The target is a DUF416 family protein from Pseudomonas. The site is a largely helical surface with an adjoining loop, and the binder is a 115-residue nanobody with three binding loops, CDR1 to CDR3.

Target sequence: MQALERIELYVALKSLDRLAGLQGPRALAVPRFCRDFIDQAWTCLAGGPAPDCEGLEAAIDAVVVDEQDATSAQVISNLYLYAFSDLLLYFEQGEGQSLECVQASIIDLHDYLAAQAFLERAGISDGVVLSPSQEQQIAADPVYARERQLLETDRLHAQQLGNWQVVITMR

Starting nanobody: EVQLVESGGGLVQAGESLRLSCAASGSTSRFPSMGWYRQPPGKQREGVAAIRAGILISYAESVKGRFAISKANAKNTVYLQMNSLRPEDTAVYYCKVRQGFTDYWGQGTQVTVSS

Predicted complex (target, then binder):
Amino acid sequence: MQALERIELYVALKSLDRLAGLQGPRALAVPRFCRDFIDQAWTCLAGGPAPDCEGLEAAIDAVVVDEQDATSAQVISNLYLYAFSDLLLYFEQGEGQSLECVQASIIDLHDYLAAQAFLERAGISDGVVLSPSQEQQIAADPVYARERQLLETDRLHAQQLGNWQVVITMR
Amino acid sequence: EVQLVESGGGLVQAGESLRLSCAASGSTSRFPSMGWYRQPPGKQREGVAAIRAGILISYAESVKGRFAISKANAKNTVYLQMNSLRPEDTAVYYCKVRQGFTDYWGQGTQVTVSS
């Protein structure tokens, strides 16, 4: 595993752990097979064995719903599973670009949650195109803005690591 | 690199319909947030219709009930069905997709509605 890929994997795993830890109205149910794989991915990053990928593509496909037919909860589940699918692809094929896609999917999920919170707070249900000021309020959502900040913090921490075995204690 | 290819513009008479397409390519990622903007002659670009996270659909008030946005996820393609076109709908129409914190824009397609 190249040094750059370790940094990107660390950042992706931290982001996925933060998603699993969201509380209150943004809490999401993370499937057990996802939690187990992420635990194995942390172990692999620390120098342990590669995660077991067997059967996980089928498990993802069984849960993902067509977005046009999805409830809000199913959209959230799909967005999480898209990020997870790209993490799985990284371990199956060694595609470094898959880790960039993990981040993009996590950001889309945070954007969705921030938008929902804004629309609910503003009492908007009509589906009207939002003004630039309203979009800025979504981008400034406290949870969304904190994720943006933590991505940079995580990248800086990873760049300073000389011993990857310690990442379990930093999890 | 994300690339956007817009098509479906043209010249039509008031009351007629057009369907715009925008295909995103050159990426393995999904684009759950896609939308349409337009720039009328001599005016600033304005939002027309958008899909956020594949489900939150929005429209500009001036097009609500006449335009319909839809998405073919398997093709990363967003469509804009434009019905009951009016001369004030004349503009260059742009698609936009978002990936991460970056917005990507198409080259634009001209729609001209004659009275």

Numbering runs sequentially along each chain, not by an antibody scheme, and every swap is in the nanobody. Binding changes reflect how a model rates each variant's interface, so structures and outcomes alike are computed, not measured.

## Step 1: positions 56 and 100

Swapping L to T at position 56 and G to W at position 100 is predicted to leave binding about the same. In CDR2, T56 only grazes target Y112, which leucine packed against. In CDR3, W100 gains packing on target Q103 and I107. Loss and gain may cancel, and neither swap is kept.

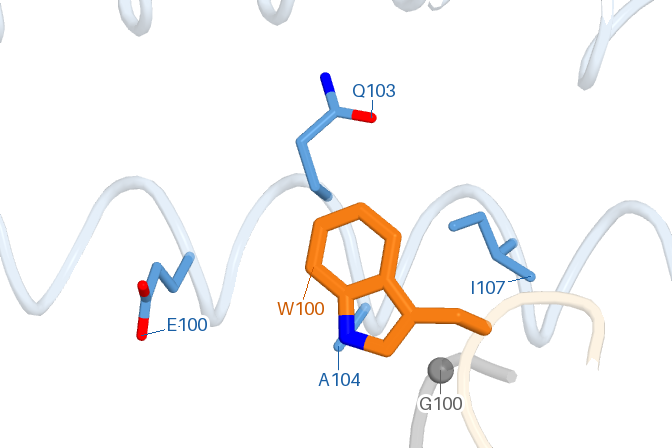
G to W at position 100 near target Q103, A104 and I107, with the old side chain gray, the new one orange and target residues blue. The close-ups each come from a single predicted structure, whose polar contacts are dashed; a bond that most other predictions lack is treated as absent in the text.

## Step 2: positions 52 and 54

With R to N at position 52 and G to N at position 54, the nanobody is predicted to bind far worse. No reliable pose emerges. In CDR2, R52 formed salt bridges with target D111 and E135, which short, neutral asparagine cannot reproduce. That is a plausible cause, though N54 may contribute. Both swaps are dropped.

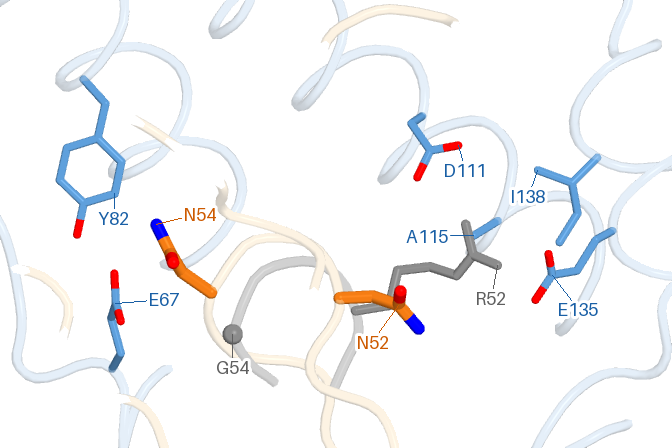
R to N at position 52 and G to N at position 54, with target E67, D111 and E135.

## Step 3: positions 55 and 58

Changing I to V at position 55 and S to K at position 58 is expected to reduce affinity sharply. The pose becomes uncertain. In CDR2, I55 lay against target V75 and Y112, and S58 against the target loop from G127 to V129, where a long lysine may not fit. The starting design stays.

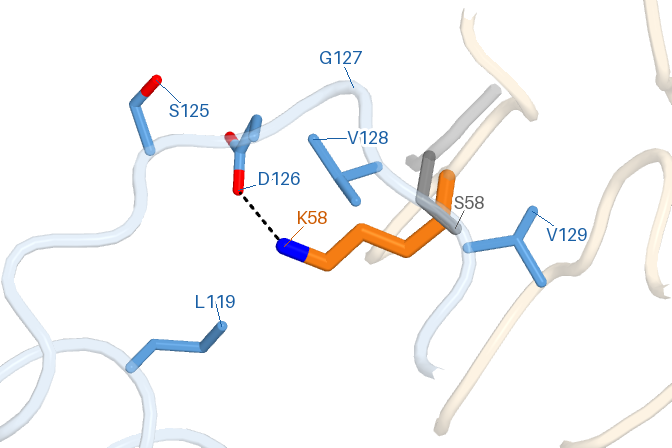
S to K at position 58 beside target G127, V128 and V129.

## Step 4: positions 55 and 101

Pairing I to V at position 55 with F to L at position 101 is predicted to strengthen binding. V55 holds on to target V75 and Y112 and adds E67. In CDR3, L101 keeps target I107 and R148 but gives up Y144 and L151, while neighboring G100 gains a backbone hydrogen bond to target D108. Smaller hydrophobic residues may let the loops settle closer.

This becomes the best design so far. Since it includes V55, K58 is the likelier problem in step 3.

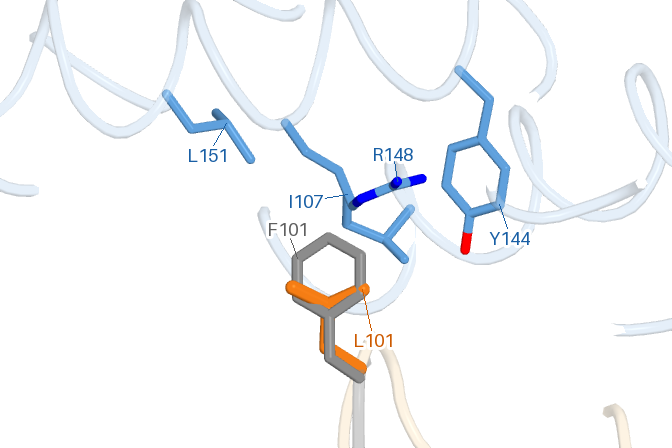
F to L at position 101 among target I107, Y144, R148 and L151.

## Step 5: positions 27 and 53

The swaps S to G at position 27 and A to V at position 53 are predicted to weaken binding greatly. In CDR1, G27 loses serine's hydrogen bond to target Q97. In CDR2, V53 adds target V75 to its Y112 contact, but nanobody V55 loses its packing, as though crowded out. Neither swap is kept.

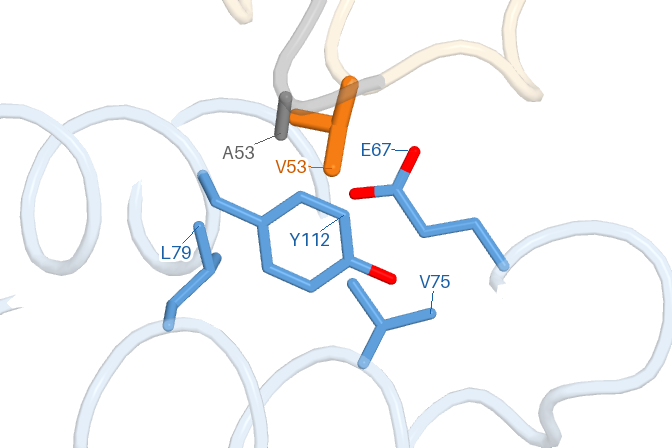
A to V at position 53 near target V75, L79 and Y112.

## Step 6: positions 30 and 53

A variant with R to Y at position 30 and A to I at position 53 is predicted to bind much worse. In CDR1, Y30 still rests on target Y82 and finds a hydrogen bond to E67, but loses arginine's bonds to target D86 and the Y82 backbone. I53 reaches target L79, while V55 leaves target E67. Lost charge pairing or crowding could be responsible, and both swaps are discarded.

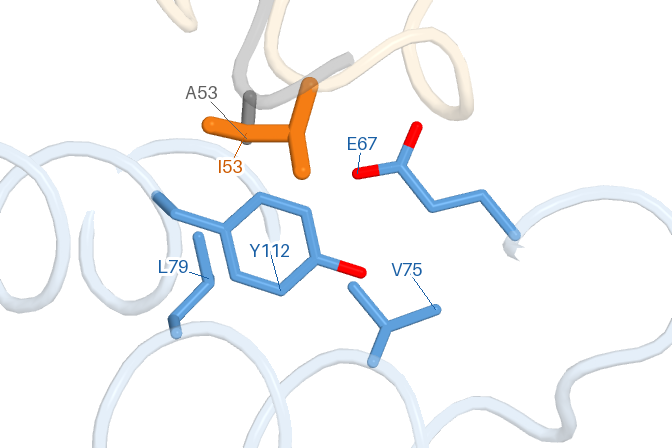
A to I at position 53 near target E67, L79 and Y112.

## Step 7: positions 58 and 98

Replacing S with T at position 58 and R with N at position 98 is expected to reduce affinity substantially. The branched T58 no longer packs on target G127. In CDR3, N98 makes no lasting contact, whereas arginine paired with target D111. Either loss could matter, and the step 4 design stays.

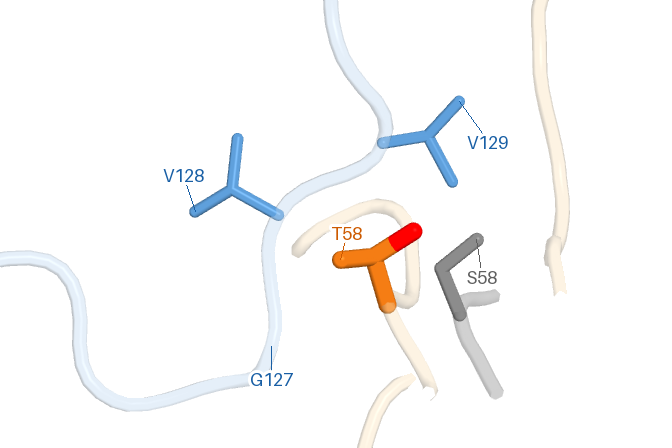
S to T at position 58 against target G127, V128 and V129.

## Step 8: positions 54 and 59

Together, G to D at position 54 and Y to R at position 59 are predicted to weaken binding. R59 preserves tyrosine's backbone hydrogen bonds to target G127 and V129. D54, however, puts a negative charge near target E67, and the hydrogen bond from nanobody N73 to E67 disappears, as does that from G100 to target D108. Repulsion is a reasonable explanation. The pair is dropped.

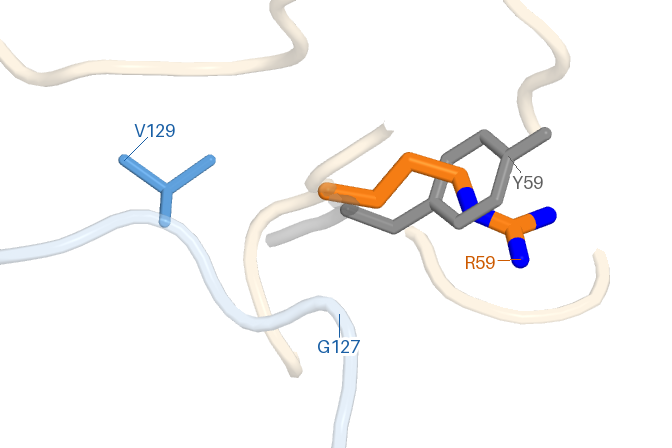
Y to R at position 59 beside target G127 and V129.

## Step 9: positions 52 and 59

After swapping R to H at position 52 and Y to L at position 59, the nanobody is predicted to bind far worse. Its placement is too uncertain to read contacts from. Histidine is shorter than arginine and mostly neutral, so, as in step 2, it probably cannot bridge target D111 and E135. L59 may also contribute, and neither swap is kept.

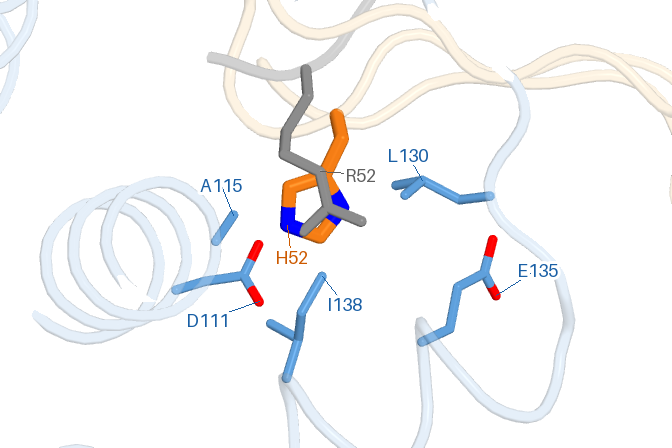
R to H at position 52 near target D111, A115 and E135.

## Step 10: positions 98 and 101

Introducing R to F at position 98 and L to Q at position 101 is expected to reduce affinity severely. No dependable pose is found. Phenylalanine cannot form a salt bridge with target D111, and polar glutamine is probably a poorer partner than leucine for target I107. Both are set aside.

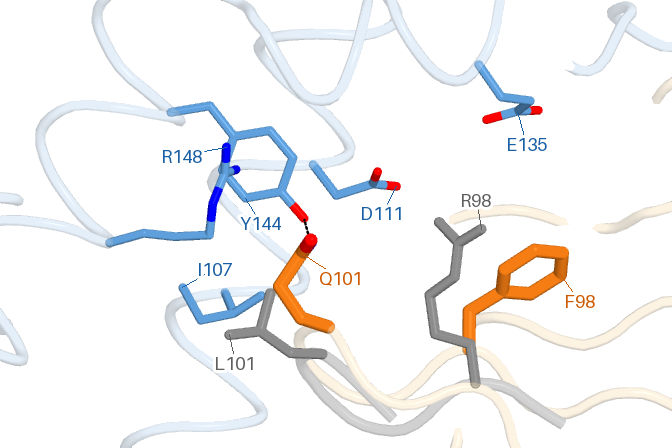
R to F at position 98 and L to Q at position 101, with target I107, D111 and R148.

## Step 11: positions 30 and 55

With R to I at position 30 and V to W at position 55, the design is predicted to bind worse. I30 retains packing on target Y82 but none of arginine's polar bonds. W55 lies on target E67 and Q68 and leaves V75 and Y112, suggesting that it is too large for valine's hydrophobic niche. The step 4 design remains.

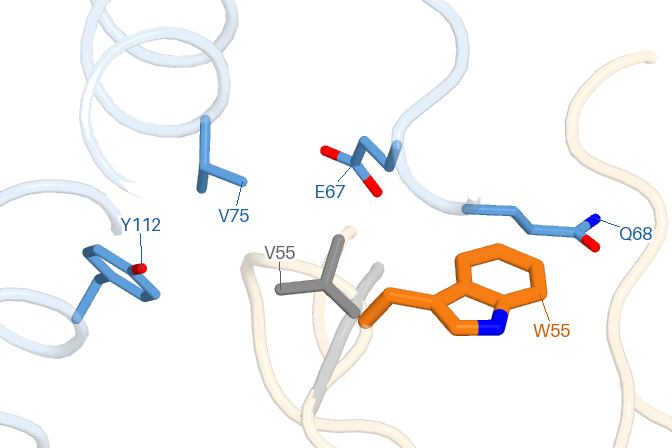
V to W at position 55 with target E67, Q68, V75 and Y112.

## Step 12: positions 54 and 59

Swapping G to W at position 54 and Y to Q at position 59 is expected to leave affinity roughly unchanged. W54 spreads over target E67, V75, L79 and Y82, so there is room for bulk here. Meanwhile, Q59 loses the backbone bonds to the target loop, and V55, L56 and S58 each shed some packing. The effects may offset each other, and the pair is not kept.

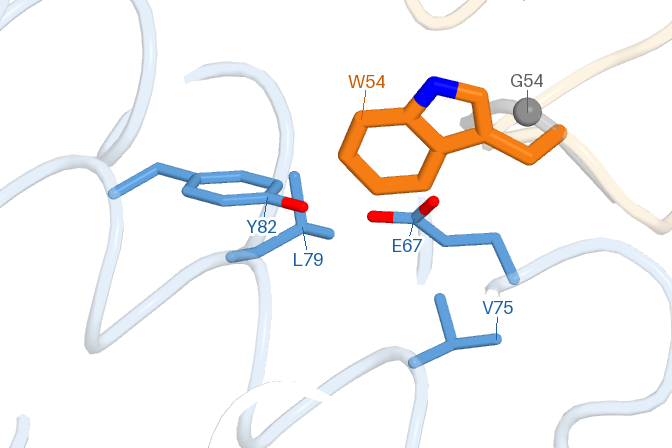
G to W at position 54 against target E67, V75, L79 and Y82.

## Step 13: positions 53 and 100

The combination of A to W at position 53 and G to H at position 100 is predicted to weaken binding greatly. W53 packs on target Y112 and A115, and H100 on target A104 and I107, but the nanobody shifts. Positions 32 and 100 lose their hold on target D108, and V55 leaves target V75. Added bulk at 53 again seems to displace neighbors. Both swaps are dropped.

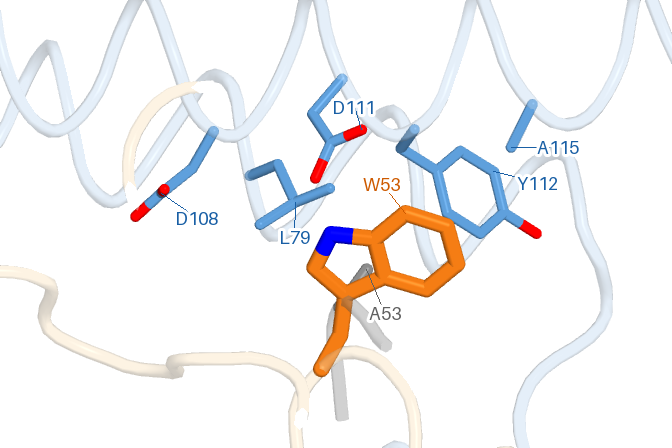
A to W at position 53 near target D108, Y112 and A115.

## Step 14: positions 32 and 99

Changing P to G at position 32 and Q to R at position 99 is expected to enhance affinity. In CDR1, proline only packed on target D108, whereas glycine, which has a backbone NH to offer, hydrogen-bonds to it. In CDR3, Q99 scarcely met the target. R99 forms salt bridges with target D86 and D108, hydrogen-bonds to S105 and the C101 backbone, and packs on A104. Both swaps plausibly suit this acidic patch, and they carry forward as the best design so far.

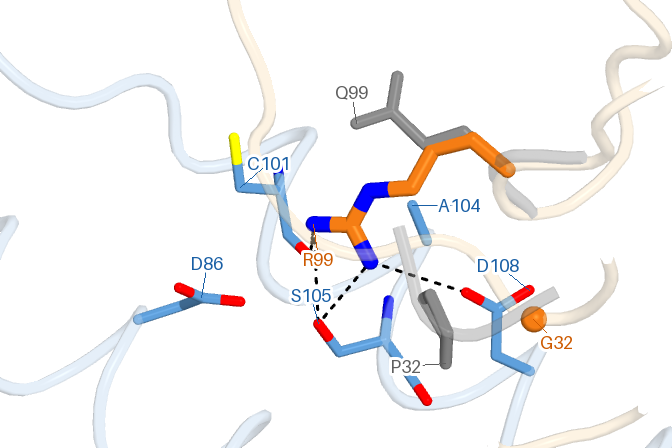
P to G at position 32 and Q to R at position 99, with target D86, S105 and D108.

## Step 15: positions 54 and 99

With G to K at position 54 and R to E at position 99, the nanobody is predicted to bind much worse. E99 keeps none of arginine's contacts, probably because target D86 and D108 repel it. The pose moves, K54 merely brushes target D108, and Y59 loses its backbone bond to target V129. The step 14 design stays.

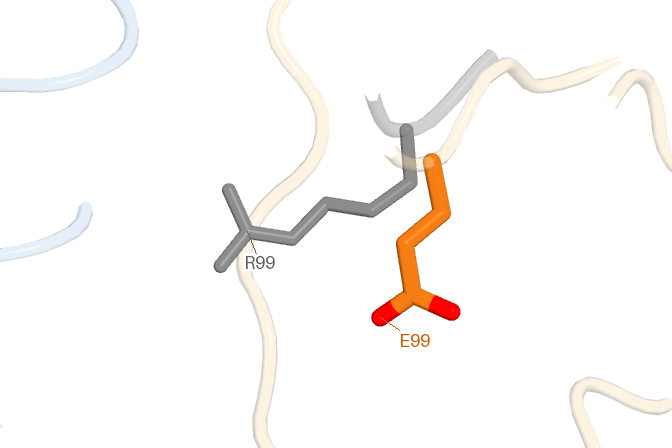
R to E at position 99, with the old binder laid onto the new pose and no target residue close enough to draw.

## Step 16: positions 32 and 56

Swapping G to Y at position 32 and L to P at position 56 is predicted to weaken binding sharply. Y32 trades glycine's backbone bond for packing and hydrogen bonds around target D111 and Y112. Yet P56 loses leucine's contacts with target Y112 and L119, and V55 leaves target V75 and Y112. Proline may distort CDR2, or tyrosine may crowd it. Neither is kept.

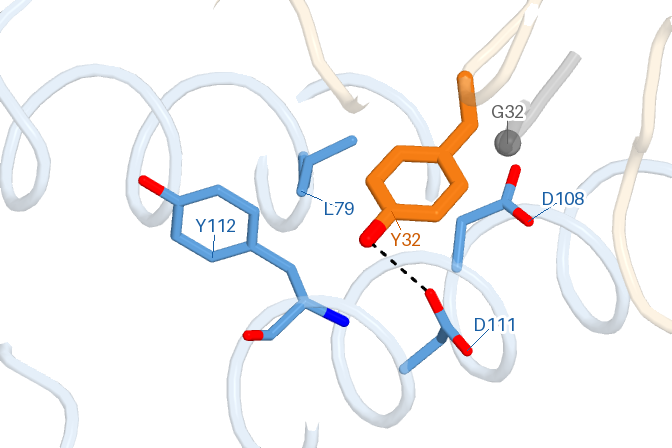
G to Y at position 32 among target L79, D108, D111 and Y112.

## Step 17: positions 33 and 56

The variant with S to I at position 33 and L to M at position 56 is predicted to bind better. In CDR1, I33 lightly touches target D111, where serine had no steady contact. Flexible, hydrophobic M56 covers target Y112 and L119, as leucine did. The salt bridge from R98 to target D111 is lost, so it appears dispensable here. These contacts do not explain the predicted gain. Both swaps are kept.

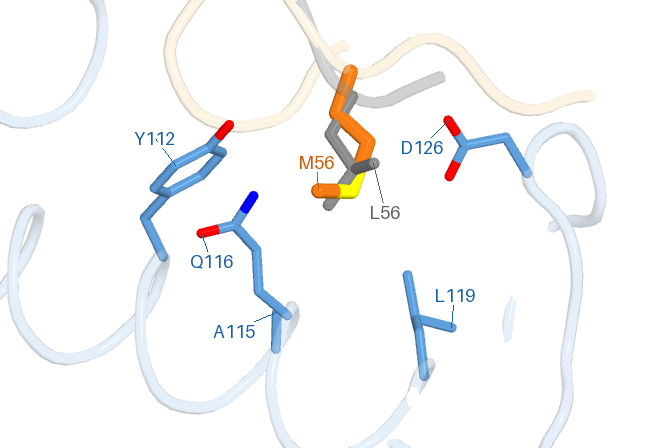
L to M at position 56 near target Y112, A115 and L119.

## What this target wants

The best design overall combines the swaps from steps 4, 14 and 17. It is predicted to bind far better than the start, with a confidently modelled interface.

Final nanobody: EVQLVESGGGLVQAGESLRLSCAASGSTSRFGIMGWYRQPPGKQREGVAAIRAGVMISYAESVKGRFAISKANAKNTVYLQMNSLRPEDTAVYYCKVRRGLTDYWGQGTQVTVSS

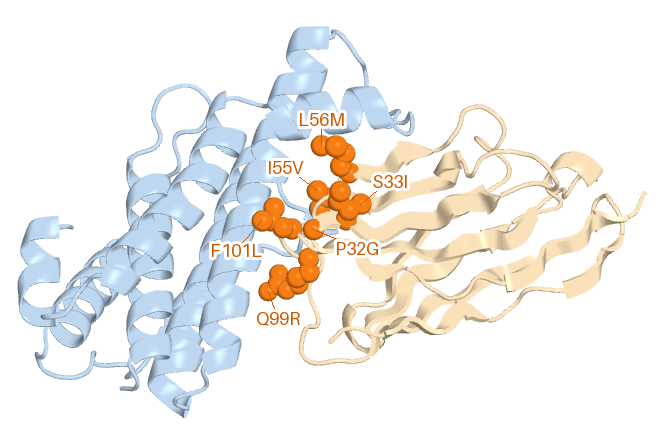
The final complex, with the target pale blue, the binder pale orange and side chains that differ from the start as orange spheres.

Because swaps come in pairs, preferences at single positions are inferences. The predictions favor a CDR2 with arginine at 52 bridging target D111 and E135, followed by a small alanine at 53 and moderate hydrophobic residues, valine at 55 and methionine at 56, around target Y112. Serine at 58 and the backbone at 59 hold the target loop from G127 to V129.

Elsewhere, they favor glycines at 32 and 100 offering backbone bonds to target D108, leucine at 101 on target I107, and arginine at 30 on target Y82. Isoleucine at 33 and arginine at 99 belong to improved pairs, although the final model shows R99 only packing on target A104, so its salt bridges are uncertain.

The predictions argue against replacing R52, enlarging 53 or 58, placing tryptophan at 55 or proline at 56, and adding negative charge at 54 or 99. New contacts from a bulky residue tend not to pay when its neighbors lose theirs.